Student: The target is an acylphosphatase from an unclassified Candidatus Riflebacteria, and the binder is a nanobody.

Target sequence: MAENELIRIRLLVRGRVQGVGFRRFVWRVAQSLPIGGWVKNQPEGSVEIEACGAIGHIGHFISDVRAGSFLSRVDEIEELRREKLNQMPDAVFEIR

Starting binder: QVQLQESGGGLVQAGGSLRLSCAASGGVSIITAMGWFRQAPGKEREFVAASRISTGTKYYADSVRGRFTISRDNAKNTVYLEMNSLKPEDTAVYYCAAGTDRYANAYEQSSYAFWGQGTQVTVSS

Co-folded model of the target and the binder:
């Protein structure tokens, strides 16, 4: 695959990632990149993310998310699935 | 050039634990992902778990999620598979694999260019 190919990925982030401002942090990382999608808390304590964009930009996004914010601790990121996109969705990155 | 050496296989009772290791040597700078596949007698080789090197992103088959953990020693070019709550259906030859295309789908066997010789894991009931 080429780094400019568009994809949609689904990620699951585990660690101390709820109740510490982590979703706002992820949203800020996303604002610095040409990516769309969303972030939400899961009942079991993880955070789920959907990210849409060029593979290269998604790579940067994942690296920044893994570093985490001051109050958070990212222990693991799992990619649940991905799909190729023909065009970017119109939606901006949102907190859910 | 890239060579993968597995260790840690053996016989264990159901419910038990085992830790596999895979050390990479040779031209390791080209490796972008490492992972584990397994093949039971009479079955096709199937994906178990993988990790991307640069981001640390993990991949797990549904059948092992929550029981197996993949990890990597960043200094040693070694990946580990910690296998807990083992079941007889986990019995297989486990193969280490390494890929060099950082954009390839880590679940797919075709994404991996280098393979170890395999190590037998046997889970008795």
């Amino acid at each position: 695959m080429a780094e400019n190919e568009l994809i949609r990925i689904r990620l699951l982030v585990r660690g101390r990632v709820q109740g510490v401002g982590f979703r706002r942090f992820v949203w800020r990382v996303a604002q610095s990149l040409p990516i769309g999608g969303w972030v939400k808390n899961q009942p079991e304590g993880s955070v789920e993310i959907e990210a849409c964009g060029a593979i290269g930009h998604i790579g940067h996004f994942i690296s920044d998310v893994r570093a985490g914010s001051f109050l958070s601790r990212v222990d693991e990121i799992e990619e649940l699935r991905r799909e190729k996109l023909n065009q970017m969705p119109d939606a901006v990155f949102e907190i859910r | 050039q890239v060579q993968l050496q597995e260790s840690g296989g053996g016989l264990v009772q159901a419910g038990g634990s085992l830790r596999l290791s895979c050390a990479a040597s040779g031209g390791v700078s080209i490796i972008t992902a490492m992972g584990w596949f397994r093949q039971a007698p009479g079955k096709e080789r199937e994906f178990v778990a993988a990790s991307r090197i640069s981001t640390g992103t993990k991949y797990y088959a549904d059948s092992v999620r929550g029981r197996f953990t993949i990890s990597r020693d960043n200094a040693k070019n070694t990946v580990y598979l910690e296998m807990n709550s083992l079941k007889p259906e986990d019995t297989a030859v486990y193969y280490c694999a390494a890929g060099t295309d950082r954009y390839a789908n880590a679940y797919e066997q075709s994404s991996y260019a280098f393979w170890g010789q395999g190590t037998q894991v046997t889970v008795s009931s």

Where do they meet?

Tutor: The site spans the target's N-terminus, a helix including Ile55, Ile62 and Arg66, and a strand from Glu76 to Arg82. Numbering is sequential along each chain, without an antibody scheme. Every structure and outcome here is computed, with no assay behind it. Each mutant is compared with the reference, the best design so far.

Student: In the binder's CDR2, Thr57 and Tyr59 rest against target Glu79, and Tyr59 hydrogen-bonds to it. Would T57S+Y59N be worth keeping?

Tutor: No, predicted binding declines sharply, and no reliable pose emerges. Both side chains shrink, perhaps leaving Glu79 poorly covered.

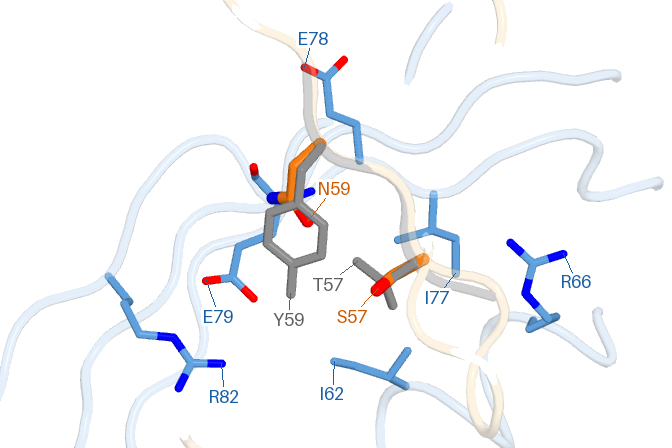
T57S+Y59N is laid onto the earlier pose near target Ile77, Glu78 and Glu79, with old side chains gray, new ones orange and target residues blue. Only one of the repeated predictions is pictured each time, with dashes for its possible hydrogen bonds; the discussion ignores those that don't recur across predictions.

Student: Binder Thr55 leans on target Ile62, and Thr55 and Gly56 make backbone hydrogen bonds to target Arg66. In CDR3, Asp101 grazes target Met1. How would T55S+G56N+D101S fare?

Tutor: Likely far worse than the reference, with no dependable placement. Serine offers less packing surface and the loop may need glycine's flexibility, but the changes can't be separated.

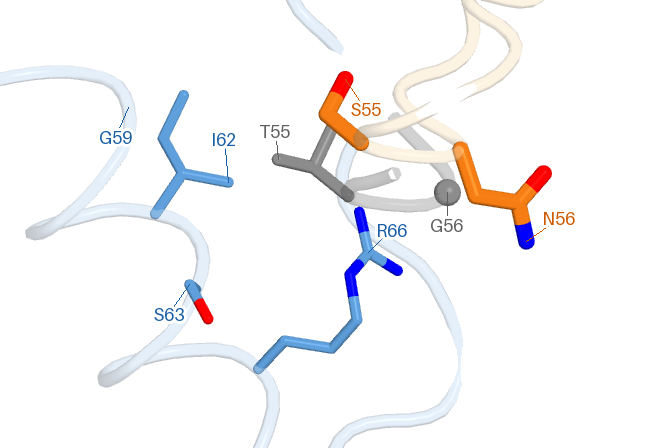
T55S+G56N is shown near target Ile62, Ser63 and Arg66.

Student: In CDR3, Tyr103 contacts target Ala2, Glu3 and Ile55 and hydrogen-bonds to Glu3, while Tyr107 hydrogen-bonds to target Glu79's backbone. Is Y103V+Y107L expected to enhance or reduce affinity?

Tutor: It is expected to reduce it greatly, and the pose becomes uncertain. Two rings and their hydroxyls go at once, so either loss could be responsible.

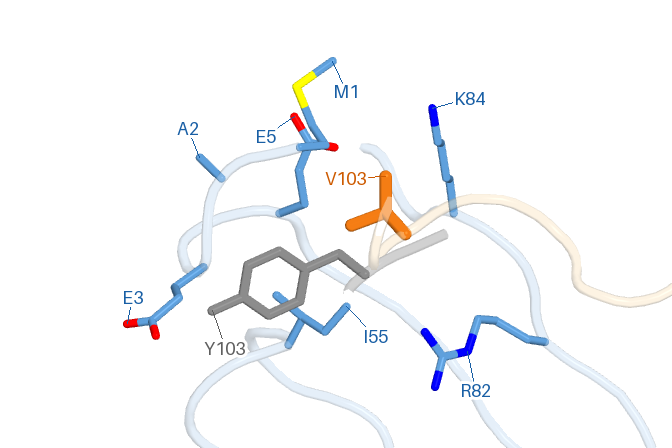
Y103V is shown near target Met1, Ala2, Glu3 and Ile55.

Student: Does Y107T alone, replacing the tyrosine that bonds to target Glu79, leave the target bound more firmly?

Tutor: Yes, more firmly in the prediction, so it becomes the reference. Thr107 has no lasting target contact. The hydrogen bond seems dispensable, though the contacts don't explain the gain.

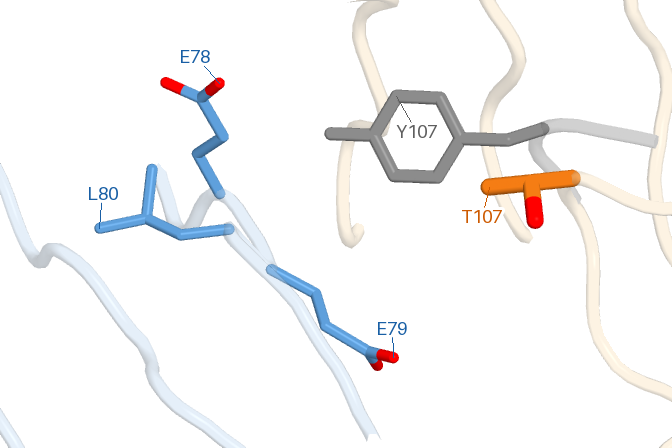
Y107T is shown near target Glu78, Glu79 and Leu80.

Student: Binder Arg52 sits near the like-charged target Arg82, which binder Asn105 brushes, and Thr55 lies against target Ile62. Is R52Y+T55H+N105W a weaker or stronger partner?

Tutor: Much weaker, the predictions suggest, with no trustworthy pose. Three new rings may crowd the interface, outweighing any relief from repulsion.

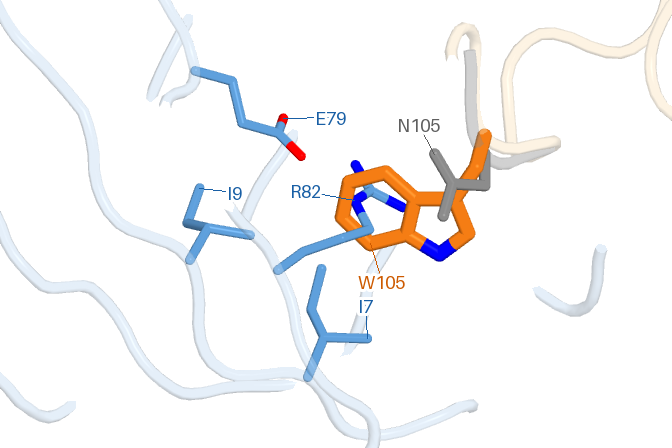
N105W is laid onto the earlier pose near target Ile7, Ile9, Glu79 and Arg82.

Student: Binder Tyr103 now contacts target Met1, Glu3 and Ile55, still bonding to Glu3. Gly56 just reaches target Ile77, and Ala104 target Met1. How is binding affected by G56Q+Y103R+A104G?

Tutor: Very negatively, as modelled, and the placement is unreliable. Arginine could in principle pair with Glu3, but may suit the nonpolar Met1 and Ile55 poorly. The other changes cloud that reading.

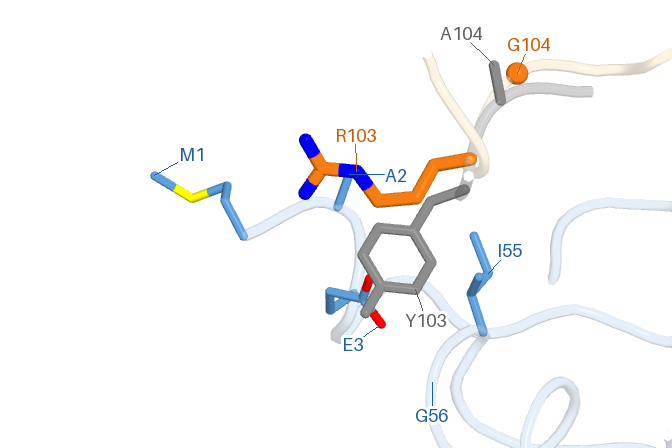
Y103R+A104G is shown near target Met1, Glu3 and Ile55.

Student: Binder Lys58 touches target Glu76 and pairs backbone to backbone with target Ile77 and Glu79. Arg52 is near target Arg82, and Asp101 skims target Met1. Would R52L+K58R+D101I be worth adopting?

Tutor: No, computed binding falls steeply, without a credible pose. Position 58 keeps its charge, but two other charged residues turn hydrophobic, which might disturb the loops. No single culprit is identifiable.

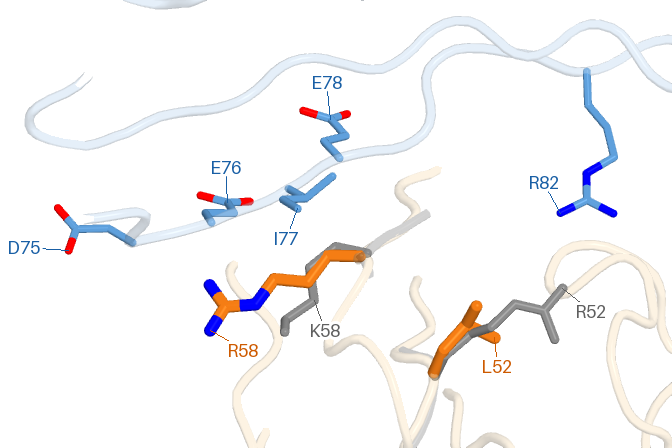
K58R+R52L is shown near target Glu76, Ile77 and Arg82.

Student: With Arg52 beside target Arg82, and Tyr103 against target Met1, Glu3 and Ile55, how would R52Q+Y103S fare?

Tutor: Likely far worse than the reference; the binder finds no convincing position. Serine keeps a hydroxyl but probably cannot fill the ring's space.

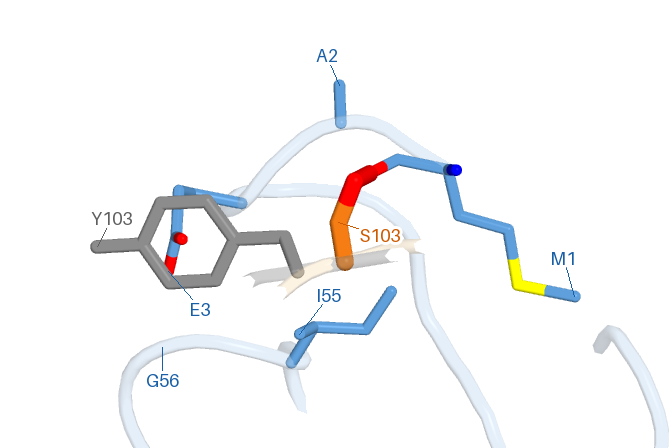
Y103S is shown near target Met1, Glu3 and Ile55.

Student: Is Y103G, removing that same side chain and nothing else, expected to enhance or reduce affinity?

Tutor: It is expected to reduce it severely, again with no reliable pose. This isolates position 103: its packing against the target's N-terminus and Ile55 probably anchors CDR3, though glycine may also loosen the loop.

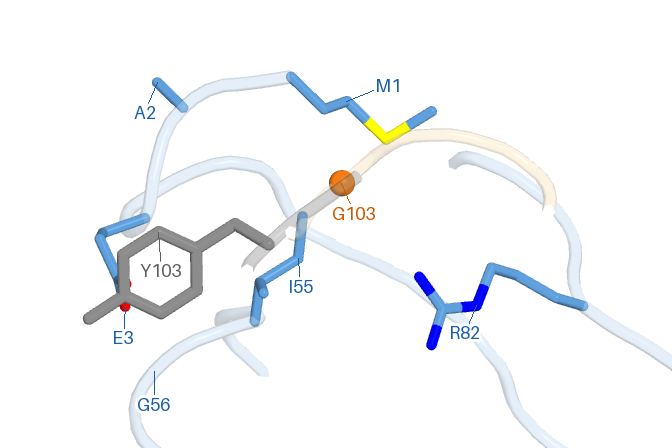
Y103G is shown near target Met1, Glu3, Ile55 and Arg82.

Student: Binder Asn105 makes only glancing contact with target Arg82. Does N105S leave the target held more firmly?

Tutor: No, far less firmly by prediction, and the pose is in doubt. So light a contact doesn't explain that. Asparagine might help shape CDR3.

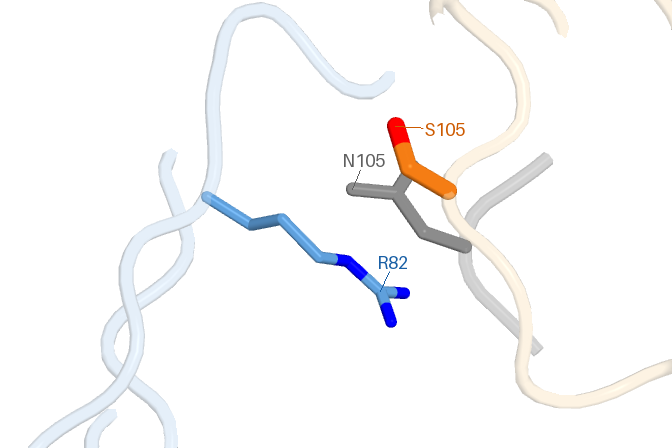
N105S is shown near target Arg82.

Student: Binder Thr55 rests on target Ile62, and Ala104 grazes target Met1. Is T55V+A104G a weaker or stronger partner?

Tutor: Stronger, it appears from the prediction, and both changes join the reference. Val55 lies against target Ser63 and Arg66, while Gly104 lightly touches target Arg82. Swapping a hydroxyl for a methyl may improve packing on the helix, but glycine could contribute too.

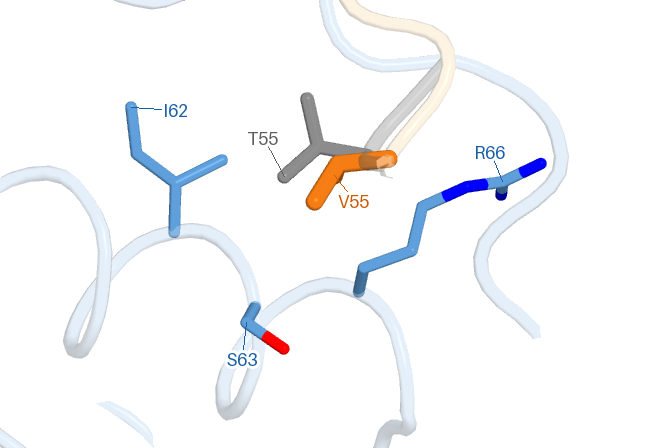
T55V is shown near target Ile62, Ser63 and Arg66.

Student: Binder Thr57 now contacts target Ile77, Tyr103 touches target Ile55 and bonds to Glu3, and Thr107 has no steady partner. How is binding affected by T57V+Y103F+T107F?

Tutor: Positively, as computed, so all three carry forward. Val57 touches target Ile77 and Glu79. Phe103 covers target Met1, Glu3 and Ile55 without the hydrogen bond, suggesting that the ring matters more than the hydroxyl. Phe107 reaches target Leu80 and Arg81. Added nonpolar packing may explain the gain, though the credit can't be divided.

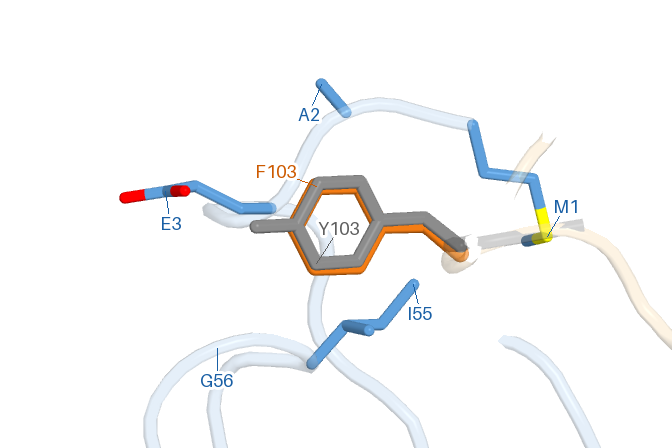
Y103F is shown near target Met1, Glu3 and Ile55.

Student: Binder Val57 sits on target Ile77 and Glu79, while Ser110 has no regular contact. Would V57T+S110G be worth keeping?

Tutor: Not especially; predicted binding barely changes, and the reference stays. Thr57 touches the same two residues, and Gly110 makes no steady contact either. Position 57 seems to accept either of these similarly shaped side chains.

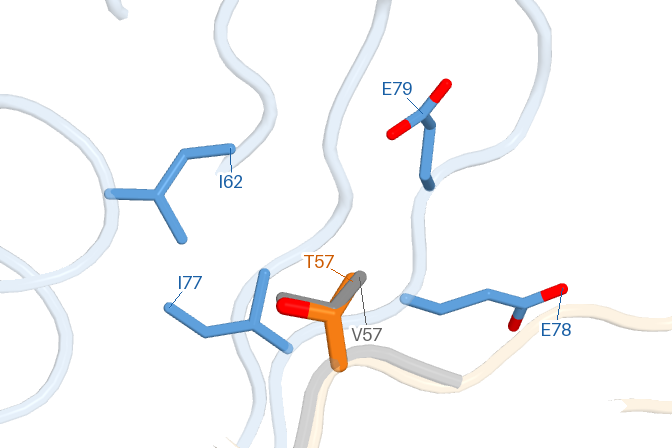
V57T is shown near target Ile62, Ile77, Glu78 and Glu79.

Student: Binder Tyr59 packs against and bonds to target Glu79, Asn105 now rests on target Arg82, and Phe107 on target Leu80 and Arg81. How would Y59R+N105R+F107M fare?

Tutor: Likely far worse than the reference. Arg59 still touches Glu79 and bonds to the backbone of Glu79 and Leu80, but Arg105 shifts to target Met1 and Met107 has no stable contact. Binder Val55 loses target Arg66, Val55 and Val57 meet target Ile62, and binder Arg65 nears the like-charged target Arg14. The binder seems to shift as its hold on the strand's end loosens.

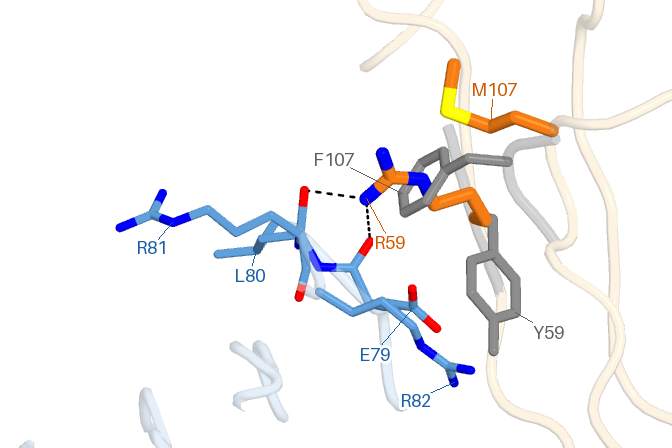
Y59R+F107M is shown near target Glu79, Leu80, Arg81 and Arg82.

Student: Is V57L, at the valine touching target Ile77 and Glu79, expected to enhance or reduce affinity?

Tutor: It is expected to reduce it. Leu57 keeps both contacts and adds target Glu78, but binder Val55 loses target Arg66. The longer side chain may nudge CDR2 off the helix.

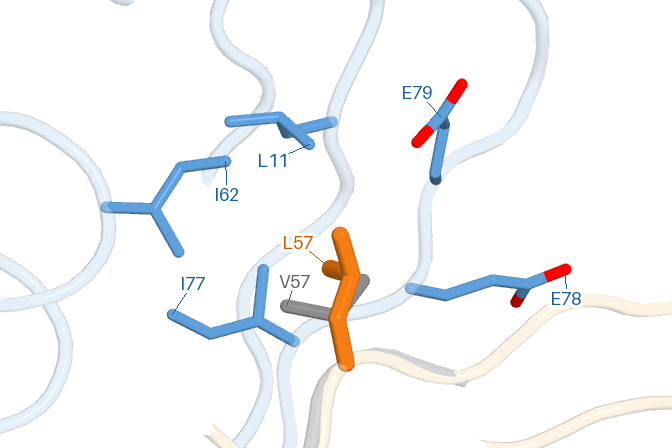
V57L is shown near target Ile62, Ile77, Glu78 and Glu79.

Student: Binder Val55 lies on target Ser63 and Arg66, and Phe103 on target Met1, Glu3 and Ile55. Does V55T+F103V leave the target bound more firmly?

Tutor: No, less firmly in the model. Thr55 returns to target Ile62, with a backbone hydrogen bond to Arg66. Val103 keeps Met1 and Ile55 and gains a backbone hydrogen bond to target Arg82, but loses Glu3. The new bonds apparently don't repay the lost packing.

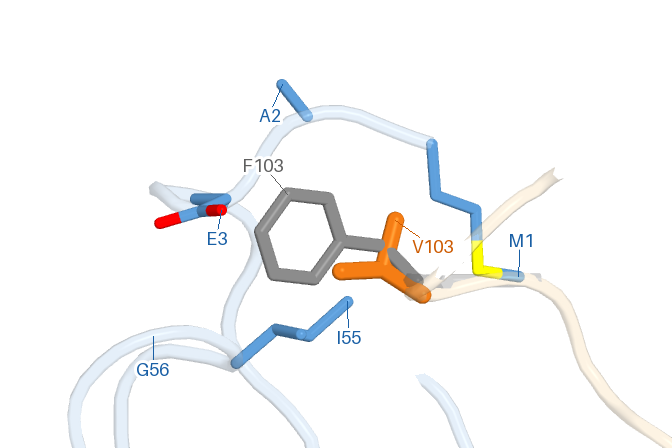
F103V is shown near target Met1, Glu3 and Ile55.

Student: Binder Ala106 has no consistent target contact. Is A106P a weaker or stronger partner?

Tutor: Apparently neither, going by the prediction, so it isn't adopted. Pro106 also stays clear of the target, and the loop seems to tolerate its rigidity.

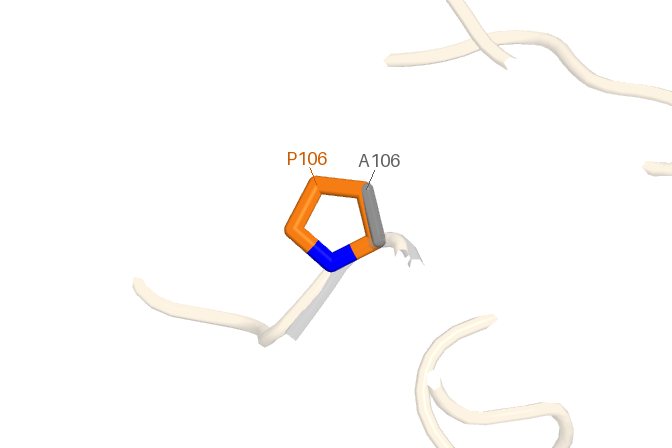
A106P is shown with no target residue close enough to draw.

Student: Binder Tyr59 bonds to target Glu79, Asn105 touches target Arg82, and Phe107 covers target Leu80 and Arg81. How is binding affected by Y59N+N105D+F107L?

Tutor: Very negatively, as predicted. Asn59 preserves the contact and hydrogen bond with Glu79, but Asp105 sits near that same negative charge and Leu107 has no lasting contact. Binder Val55 loses target Arg66, although Val57 gains target Ile62, and Phe103 gains target Gly56 and a backbone bond to Arg82. Repulsion and lost ring packing are plausible causes.

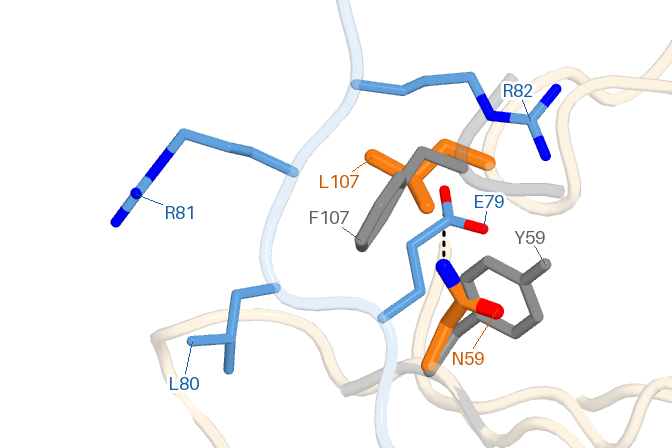
Y59N+F107L is shown near target Glu79, Leu80, Arg81 and Arg82.

Student: Which design comes out best overall?

Tutor: The one carrying T55V+T57V+Y103F+A104G+Y107F relative to the start. It is predicted to bind far better, with a confidently modelled interface.

Final binder: QVQLQESGGGLVQAGGSLRLSCAASGGVSIITAMGWFRQAPGKEREFVAASRISVGVKYYADSVRGRFTISRDNAKNTVYLEMNSLKPEDTAVYYCAAGTDRFGNAFEQSSYAFWGQGTQVTVSS

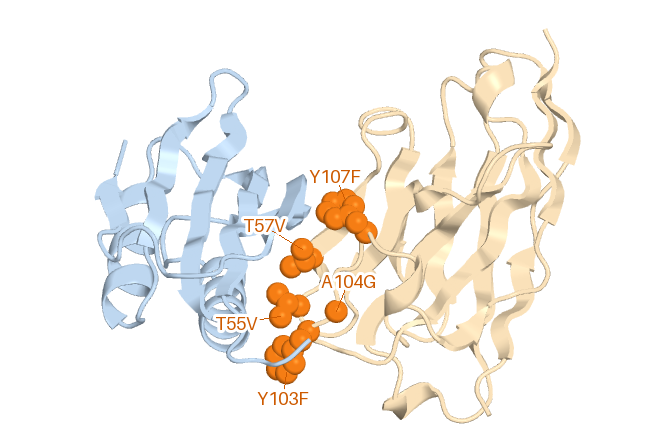
The whole final complex has the target pale blue, the binder pale orange and side chains that differ from the start as orange spheres.

Student: So what does this target want from a binder?

Tutor: The predictions favor an aromatic ring at binder position 103, against target Met1, Glu3 and Ile55, with no need for a hydroxyl. They favor compact, branched side chains in CDR2: valine at 55 against the helix, and valine or threonine at 57 against the strand. Phe107 adds packing on target Leu80 and Arg81, although its own contribution is never isolated.

Along the acidic stretch of the strand, the best design keeps Lys58's backbone pairing, plus a salt bridge to target Glu76. Binder Tyr59 bonds to target Glu79, and framework Tyr60 and Arg65 meet target Glu78, the arginine through a salt bridge. Asn105 is best kept beside target Arg82, since even serine there is predicted to be very costly.

The predictions argue against stripping the ring from 103, lengthening 57 to leucine and, less certainly, placing negative charge near Glu79. Every mutant replacing Arg52, Gly56, Tyr59 or Asp101 also fares poorly, but always alongside other changes, so those warnings are tentative.